# Fitting a minibinder to the helices of TerB

How can a binder cover a greasy patch that is ringed with charge? On the tellurite resistance protein TerB from the Bacteroidota/Chlorobiota group, hydrophobic helical side chains lie among glutamate, lysine and arginine. A partner has to bury the first kind without stranding the second away from water.

The target sequence: MPSSHYKKVLLLLKSVIFNYHGLDEDEQKILKETAEQINGTEELHWVNQFILEDDLSAFDRARGFFNTIIGEFSKEQRLEIIRQIWDANRSKGYVSEIEATSLLKIAKDWGIQSDFIAYVRSIRNNT

The starting design, a 78-residue minibinder: VKVKVYAKNVVLWVFFPNGDLQVVDAKAGTTVTLDRGIRLDIERSNEEPPEPVYQIPVDVVDKNGKPLRITLVVVVLD

Predicted complex (target, then binder):
């Protein structure tokens, strides 16, 4: 059972990255489904209010929030979260430059950038 | 084509117009060959990097002489 902090990290990061596309109806459905699957509906509500406060600063504010609690998670858990978001965006066709840049910055903050890069390289070789 | 980087060693994430992604290691002072026969001459800047991860749009020519615009996301390694 994931913690409330885990739910917030996953949902906030996914939502901020989806907002680069304007958060279309399909992305909203994906977020709702993700929240339901992890019993994170309250956390998704919190996420929506977090972004609504100032959507232009949301990514930077999210980075600040993550950094206060990311020490609670193992590097494996951190990588698992980023992989899930990468895979979700790739399944929509491709990952854009701004999405990749944002995830690379998060991975650096979380001390897993090399592992994230290795993961992305492994997918290209398998496809 | 010449590309300036702010560290001796970087990882380049190369975004092609069709959405394809290539990830390559690059060292300043060398030439890197990308997919589609694109060649980049990697030069080191003496200046501090503007960000640890940054983007460079580059106009290049593929092996068939066809122009295209790629975007490099540059990851600075320590």
């Amino acid at each position: 059972m994931p913690s409330s902090h885990y739910k917030k990290v996953l949902l906030l990061l996914k939502s901020v990255i989806f907002n680069y596309h304007g958060l279309d109806e399909d992305e909203q459905k994906i977020l709702k489904e993700t929240a339901e699957q992890i019993n994170g509906t309250e956390e998704l509500h919190w996420v929506n209010q977090f972004i609504l406060e100032d959507d232009l600063s949301a990514f930077d504010r999210a980075r600040g929030f993550f950094n206060t609690i990311i020490g609670e998670f193992s590097k494996e858990q951190r990588l698992e979260i980023i992989r899930q978001i990468w895979d979700a965006n790739r399944s929509k066709g491709y990952v854009s430059e701004i999405e990749a840049t944002s995830l690379l910055k998060i991975a650096k903050d979380w001390g897993i950038q090399s592992d994230f890069i290795a993961y992305v390289r492994s997918i290209r070789n398998n496809t | 084509v010449k590309v300036k980087v702010y560290a001796k060693n970087v990882v380049l994430w190369v975004f092609f117009p069709n959405g394809d992604l290539q990830v390559v290691d690059a060292k300043a002072g060398t030439t890197v060959t990308l997919d589609r026969g694109i060649r980049l001459d990697i030069e080191r800047s003496n200046e501090e990097p503007p960000e640890p991860v940054y983007q460079i749009p580059v106009d290049v020519v593929d092996k068939n002489g066809k122009p295209l615009r790629i975007t490099l996301v540059v990851v600075v390694l320590d």

All structures and binding outcomes here are computational estimates, and none has been measured.

The binder meets TerB mainly through its β-strands. Every mutation below is in the binder, and each variant is compared with the working design, the best one so far.

## Around the target's Glu97

Phe15Ser with Gln55Trp is computed to be strongly unfavorable. Phe15 lies against the target's Ser96, Glu97 and Ala100, whereas serine only grazes Glu97. Trp55 keeps glutamine's contact with Glu97 but loses its hydrogen bond to Thr101. Either mutation could be responsible.

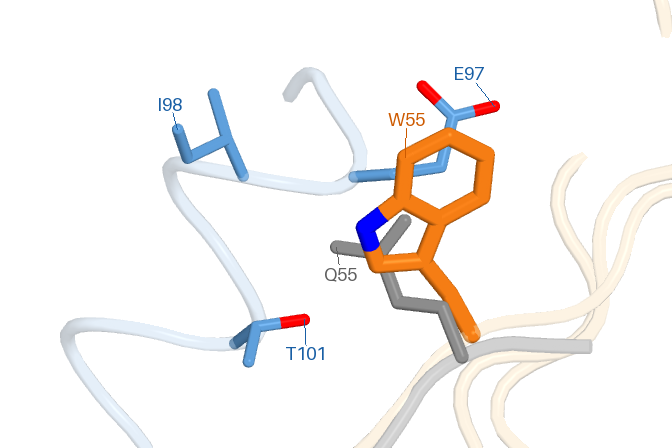
Gln55Trp beside Glu97, Ile98 and Thr101, with the old side chain in gray, the new one in orange and target residues in blue. These views use one predicted model apiece and draw its polar contacts as dashes; only those that persist from model to model count as bonds in the text.

With Phe15Tyr and Asp25Asn, predicted affinity decreases. Tyrosine keeps the phenylalanine contacts and adds a hydrogen bond to the backbone of the target's Val95. Asn25 turns a salt bridge with the target's Arg121 into a hydrogen bond. The lost charge pairing is a plausible cost, though it is not tested alone.

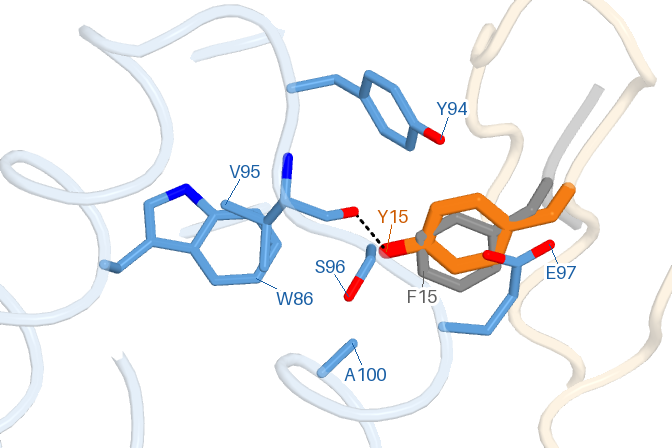
Phe15Tyr near the target's Val95, Ser96, Glu97 and Ala100.

Gln55Ser and Asp78Gly leave predicted affinity essentially unchanged. Ser55 hydrogen-bonds to the target's Glu97 instead of Thr101, and the binder's Val73 also loses touch with Thr101. Position 78 only skims the target's Lys108 either way. Glutamine's particular hydrogen bond appears replaceable, but the starting design stays.

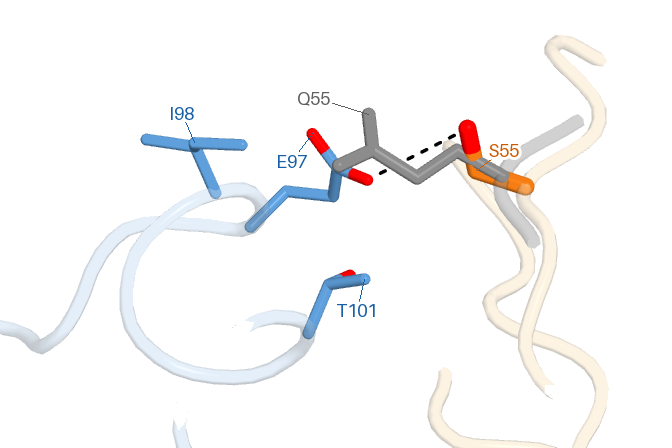
Gln55Ser beside the target's Glu97, Ile98 and Thr101.

For Phe15Lys with Val24Gln, the predicted effect is strongly negative. Lysine hydrogen-bonds to the target's Val95 backbone and stays against Ser96 and Glu97, but leaves Ala100. Position 24 remains peripheral to the target's Arg121. A flexible chain may be a poor substitute for a ring, or losing valine may unsettle the binder's strand.

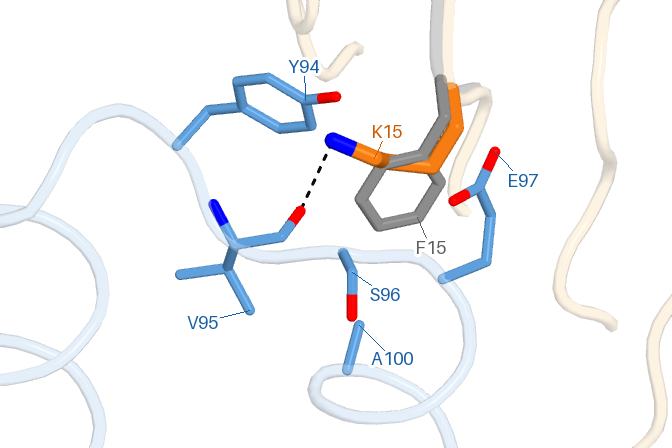
Phe15Lys near the target's Val95, Ser96, Glu97 and Ala100.

## The valines facing the helices

Val24Thr with Val53Ala lowers predicted affinity. Thr24 is as marginal to the interface as valine was. Val53, however, spans the target's Thr101, Leu104 and Lys105, and alanine reaches only Leu104. The binder's Val73 also slips off Thr101, so thinner coverage of this helix is the likely cost.

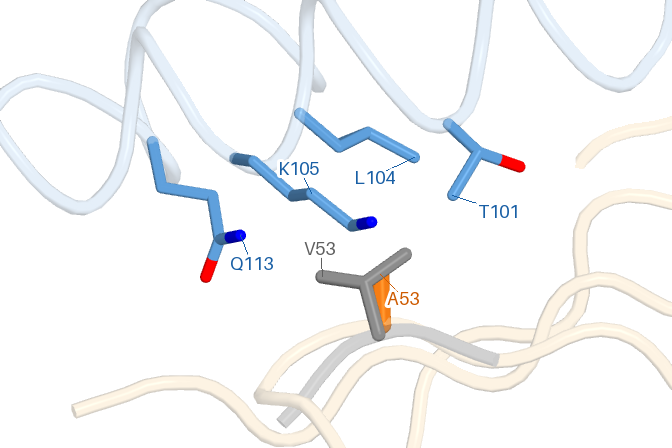
Val53Ala facing the target's Thr101, Leu104 and Lys105.

Val23His and Val53Asp together are computed to be highly unfavorable. The valines rest against the target's Arg121 and the surface around Leu104, respectively, but the variant yields no reliable bound structure, so its contacts are unknown. Burying a carboxylate beside leucine would be expensive, which makes Asp53 a reasonable suspect.

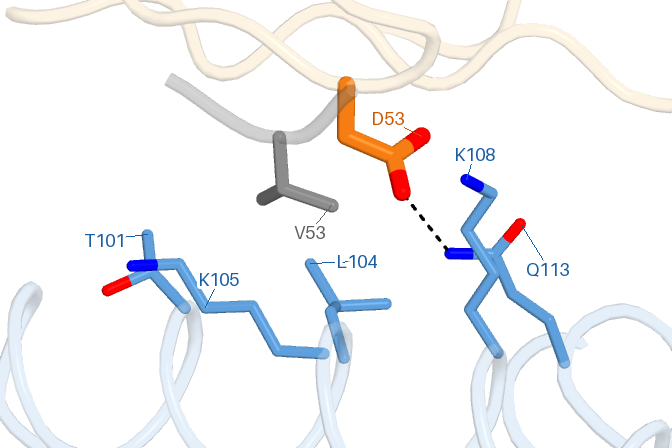
Val53Asp with the target's Thr101, Leu104, Lys105 and Lys108.

Predicted affinity falls sharply with Gln55His and Val73Ser. His55 touches the target's Glu97 and Thr101 and hydrogen-bonds to Glu97. Ser73 hardly reaches those two residues, both of which valine covers, and the binder's Val53 loses the target's Lys105. Since histidine stays engaged, the missing bulk at 73 seems the likelier cause.

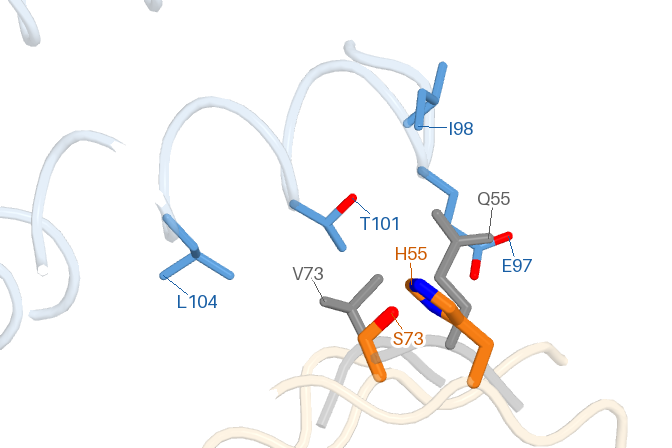
Gln55His and Val73Ser opposite the target's Glu97, Thr101 and Leu104.

Val23Ala paired with Val24Glu has a large negative predicted effect. Alanine gives up most of valine's contact with the target's Arg121, and Glu24 stays at the fringe without forming a salt bridge. The binder's Gln55 also draws away from the target's Glu97. Arginine has a hydrocarbon stem worth covering, and alanine may be too short for it.

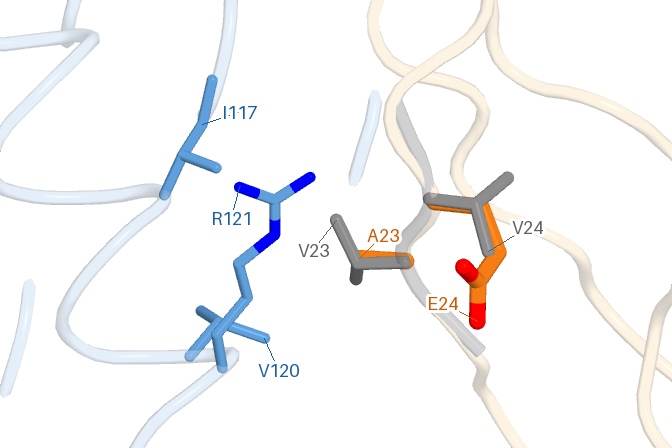
Val23Ala and Val24Glu near the target's Ile117, Val120 and Arg121.

## The hydrophobic patch and its arginine rim

With Trp13Phe and Val76Glu, predicted affinity increases. Trp13 touches the target's Trp86, Ala100, Leu104, Phe116, Ile117 and Val120, while phenylalanine keeps just Leu104, Ile117 and Val120. Position 76 has no consistent target contact before or after. The smaller ring may seat more comfortably, but the contacts alone do not explain the gain. Both mutations enter the working design.

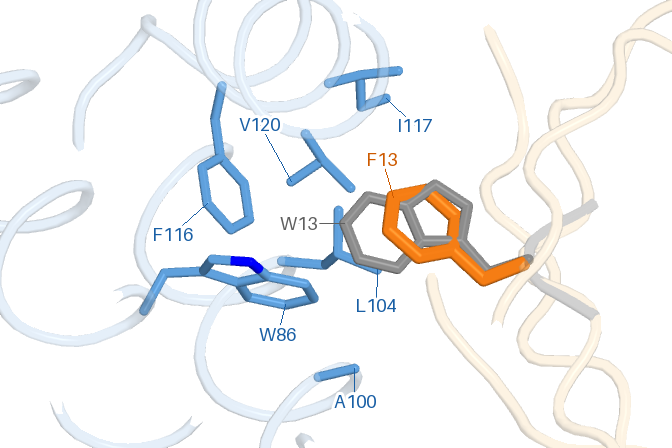
Trp13Phe among the target's Trp86, Ala100, Leu104, Phe116, Ile117 and Val120.

The combination of Gln22Trp and Val23Glu is computed to be very unfavorable. Trp22 lies against the target's Arg124 and Asn126, where glutamine only brushed Arg124. Glu23 leaves Arg121 for a salt bridge with Arg124, and the binder's Phe13 loses the target's Val120. New contacts at the rim apparently fail to repay the packing given up.

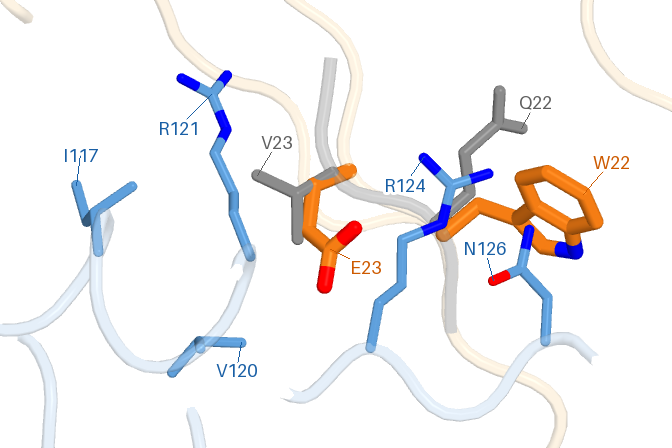
Gln22Trp and Val23Glu near the target's Val120, Arg121, Arg124 and Asn126.

## Across the sheet, from Glu97 to Arg121

Gln55Arg with Val73Ile has a negative predicted effect. Arg55 touches the target's Thr101 without glutamine's hydrogen bond and does not pair with Glu97. Ile73 adds the target's Ala100 to valine's contacts. Elsewhere, the binder's Val11 loses Ile117, and its Thr71 loses a hydrogen bond that the working design makes to Glu97. Two larger side chains may be shifting the sheet.

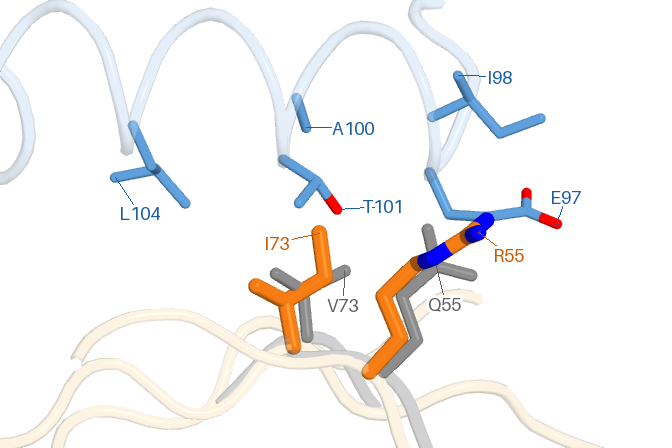
Gln55Arg and Val73Ile facing the target's Glu97, Ala100 and Thr101.

Val23Tyr and Thr71Asp are computed to be roughly neutral. Tyrosine keeps the target's Arg121 and adds Val120, while Asp71 replaces a hydrogen bond to Glu97 with a nearby like charge. The binder's Gln55 leaves Glu97 and touches Thr101 without hydrogen bonding, and its Val75 takes over Ile117 from Val11. Gains and losses may cancel, and neither mutation is kept.

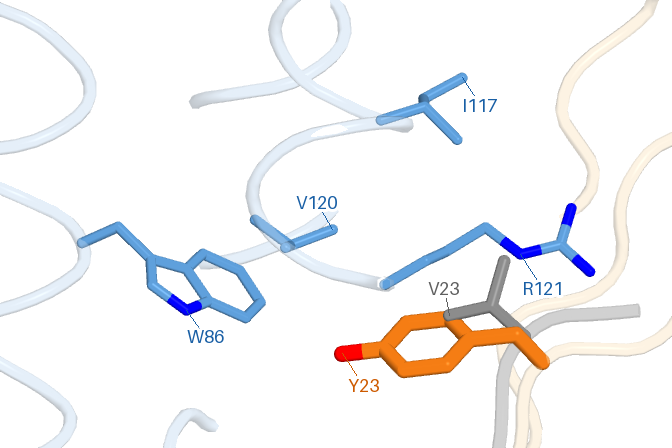
Val23Tyr near the target's Trp86, Ile117, Val120 and Arg121.

Phe15Gly plus Val23Ala brings a steep decrease in predicted affinity. No trustworthy arrangement of the complex emerges. The mutations strip away the ring covering the target's Ser96, Glu97 and Ala100 and shorten the side chain against Arg121, probably weakening two separate supports at once.

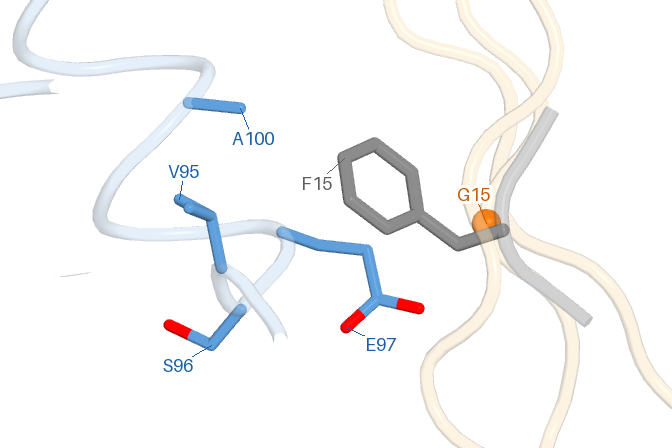
Phe15Gly with the target's Val95, Ser96, Glu97 and Ala100.

For Pro52Gly and Thr71Val, the predicted effect is positive. Glycine relinquishes most of the loop proline's contact with the target's Lys108. Valine, nearly threonine's shape, stays against Glu97 without the hydrogen bond. Valine's preference for strands or a freer loop might help, since no added contact accounts for the result. The working design takes both mutations.

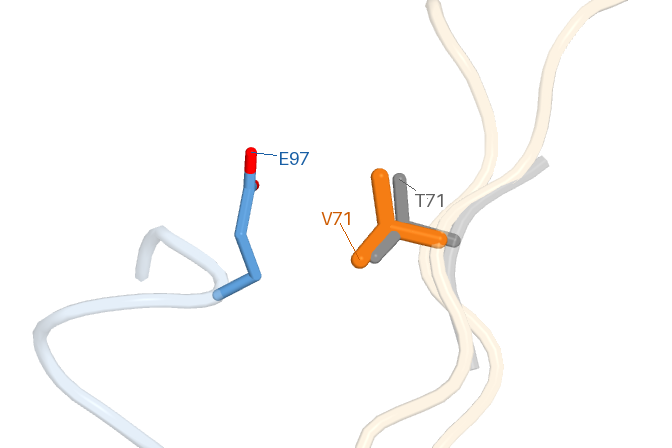
Thr71Val beside the target's Glu97.

## The edges near Val95 and Lys108

Phe15His with Glu47Ile is computed to be favorable. Histidine leaves the target's Ala100 but keeps Ser96 and Glu97 and hydrogen-bonds to the Val95 backbone. The binder's Phe13 now reaches the target's Trp86, while loop position 47 makes no lasting contact with either side chain. Tyrosine and lysine also bonded to Val95 in unfavorable variants, so that bond is no guarantee. Histidine's compact polar ring may fit better, though Ile47 could contribute indirectly. Both mutations are carried forward.

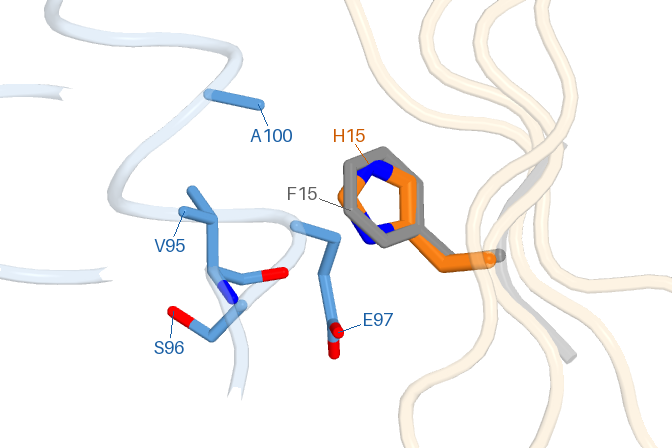
Phe15His near the target's Val95, Ser96, Glu97 and Ala100.

Predicted affinity decreases with Gln22Tyr and Val75Met. Tyr22 settles against the target's Arg124, where glutamine only skirted Asn126. Met75 keeps the target's Leu104 and Gln113 and adds Lys108, and the binder's Phe13 gains Ala100. These added contacts do not explain the decline, although methionine's flexibility could carry a cost.

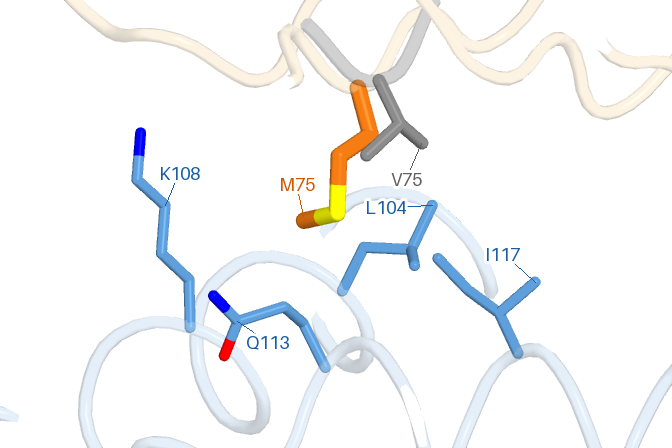
Val75Met near the target's Leu104, Lys108, Gln113 and Ile117.

## What TerB asks of a binder

The best design overall carries Trp13Phe, Phe15His, Glu47Ile, Pro52Gly, Thr71Val and Val76Glu. Its modelled interface is confident, and its predicted affinity is far above that of the start.

Its sequence: VKVKVYAKNVVLFVHFPNGDLQVVDAKAGTTVTLDRGIRLDIERSNIEPPEGVYQIPVDVVDKNGKPLRIVLVVVELD

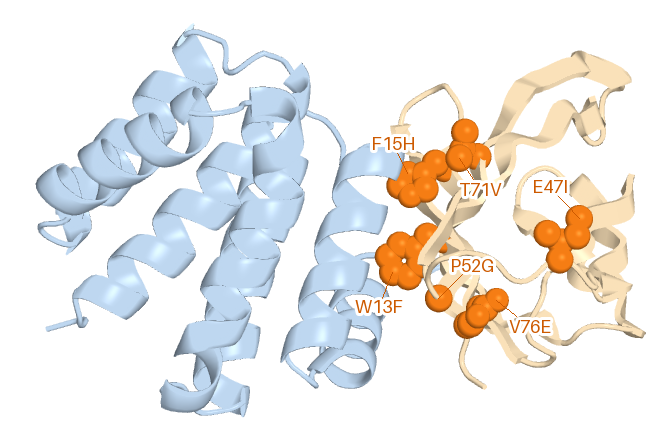
The whole final complex, with the target in pale blue, the binder in pale orange and side chains that differ from the start as orange spheres.

Because mutations come in pairs, individual preferences remain inferences. The predictions favor a hydrophobic center, with phenylalanine at binder position 13 against the target's Trp86, Leu104, Ile117 and Val120, flanked by Val11 and Leu21. Compact valines at 53, 71, 73 and 75 cover the helix bearing the target's Glu97, Thr101 and Leu104. Position 23 appears to need enough nonpolar surface to cover Arg121, which valine and perhaps tyrosine supply.

Around that center, the favored design has a small polar ring at 15 for the target's Val95 backbone and a neutral polar side chain at 55, where serine seems able to replace glutamine. It keeps the binder's Asp25 paired with Arg121, Glu51 paired with Arg63 and Lys105, and a backbone hydrogen bond from Leu21 to Arg124.

The predictions discourage removing the ring at 15, shrinking or acidifying positions 23 and 53, and putting serine at 73. They also give no support to large aromatics at 22 or to tryptophan or arginine at 55. On this surface, they favor well-fitted side chains over simply adding contacts.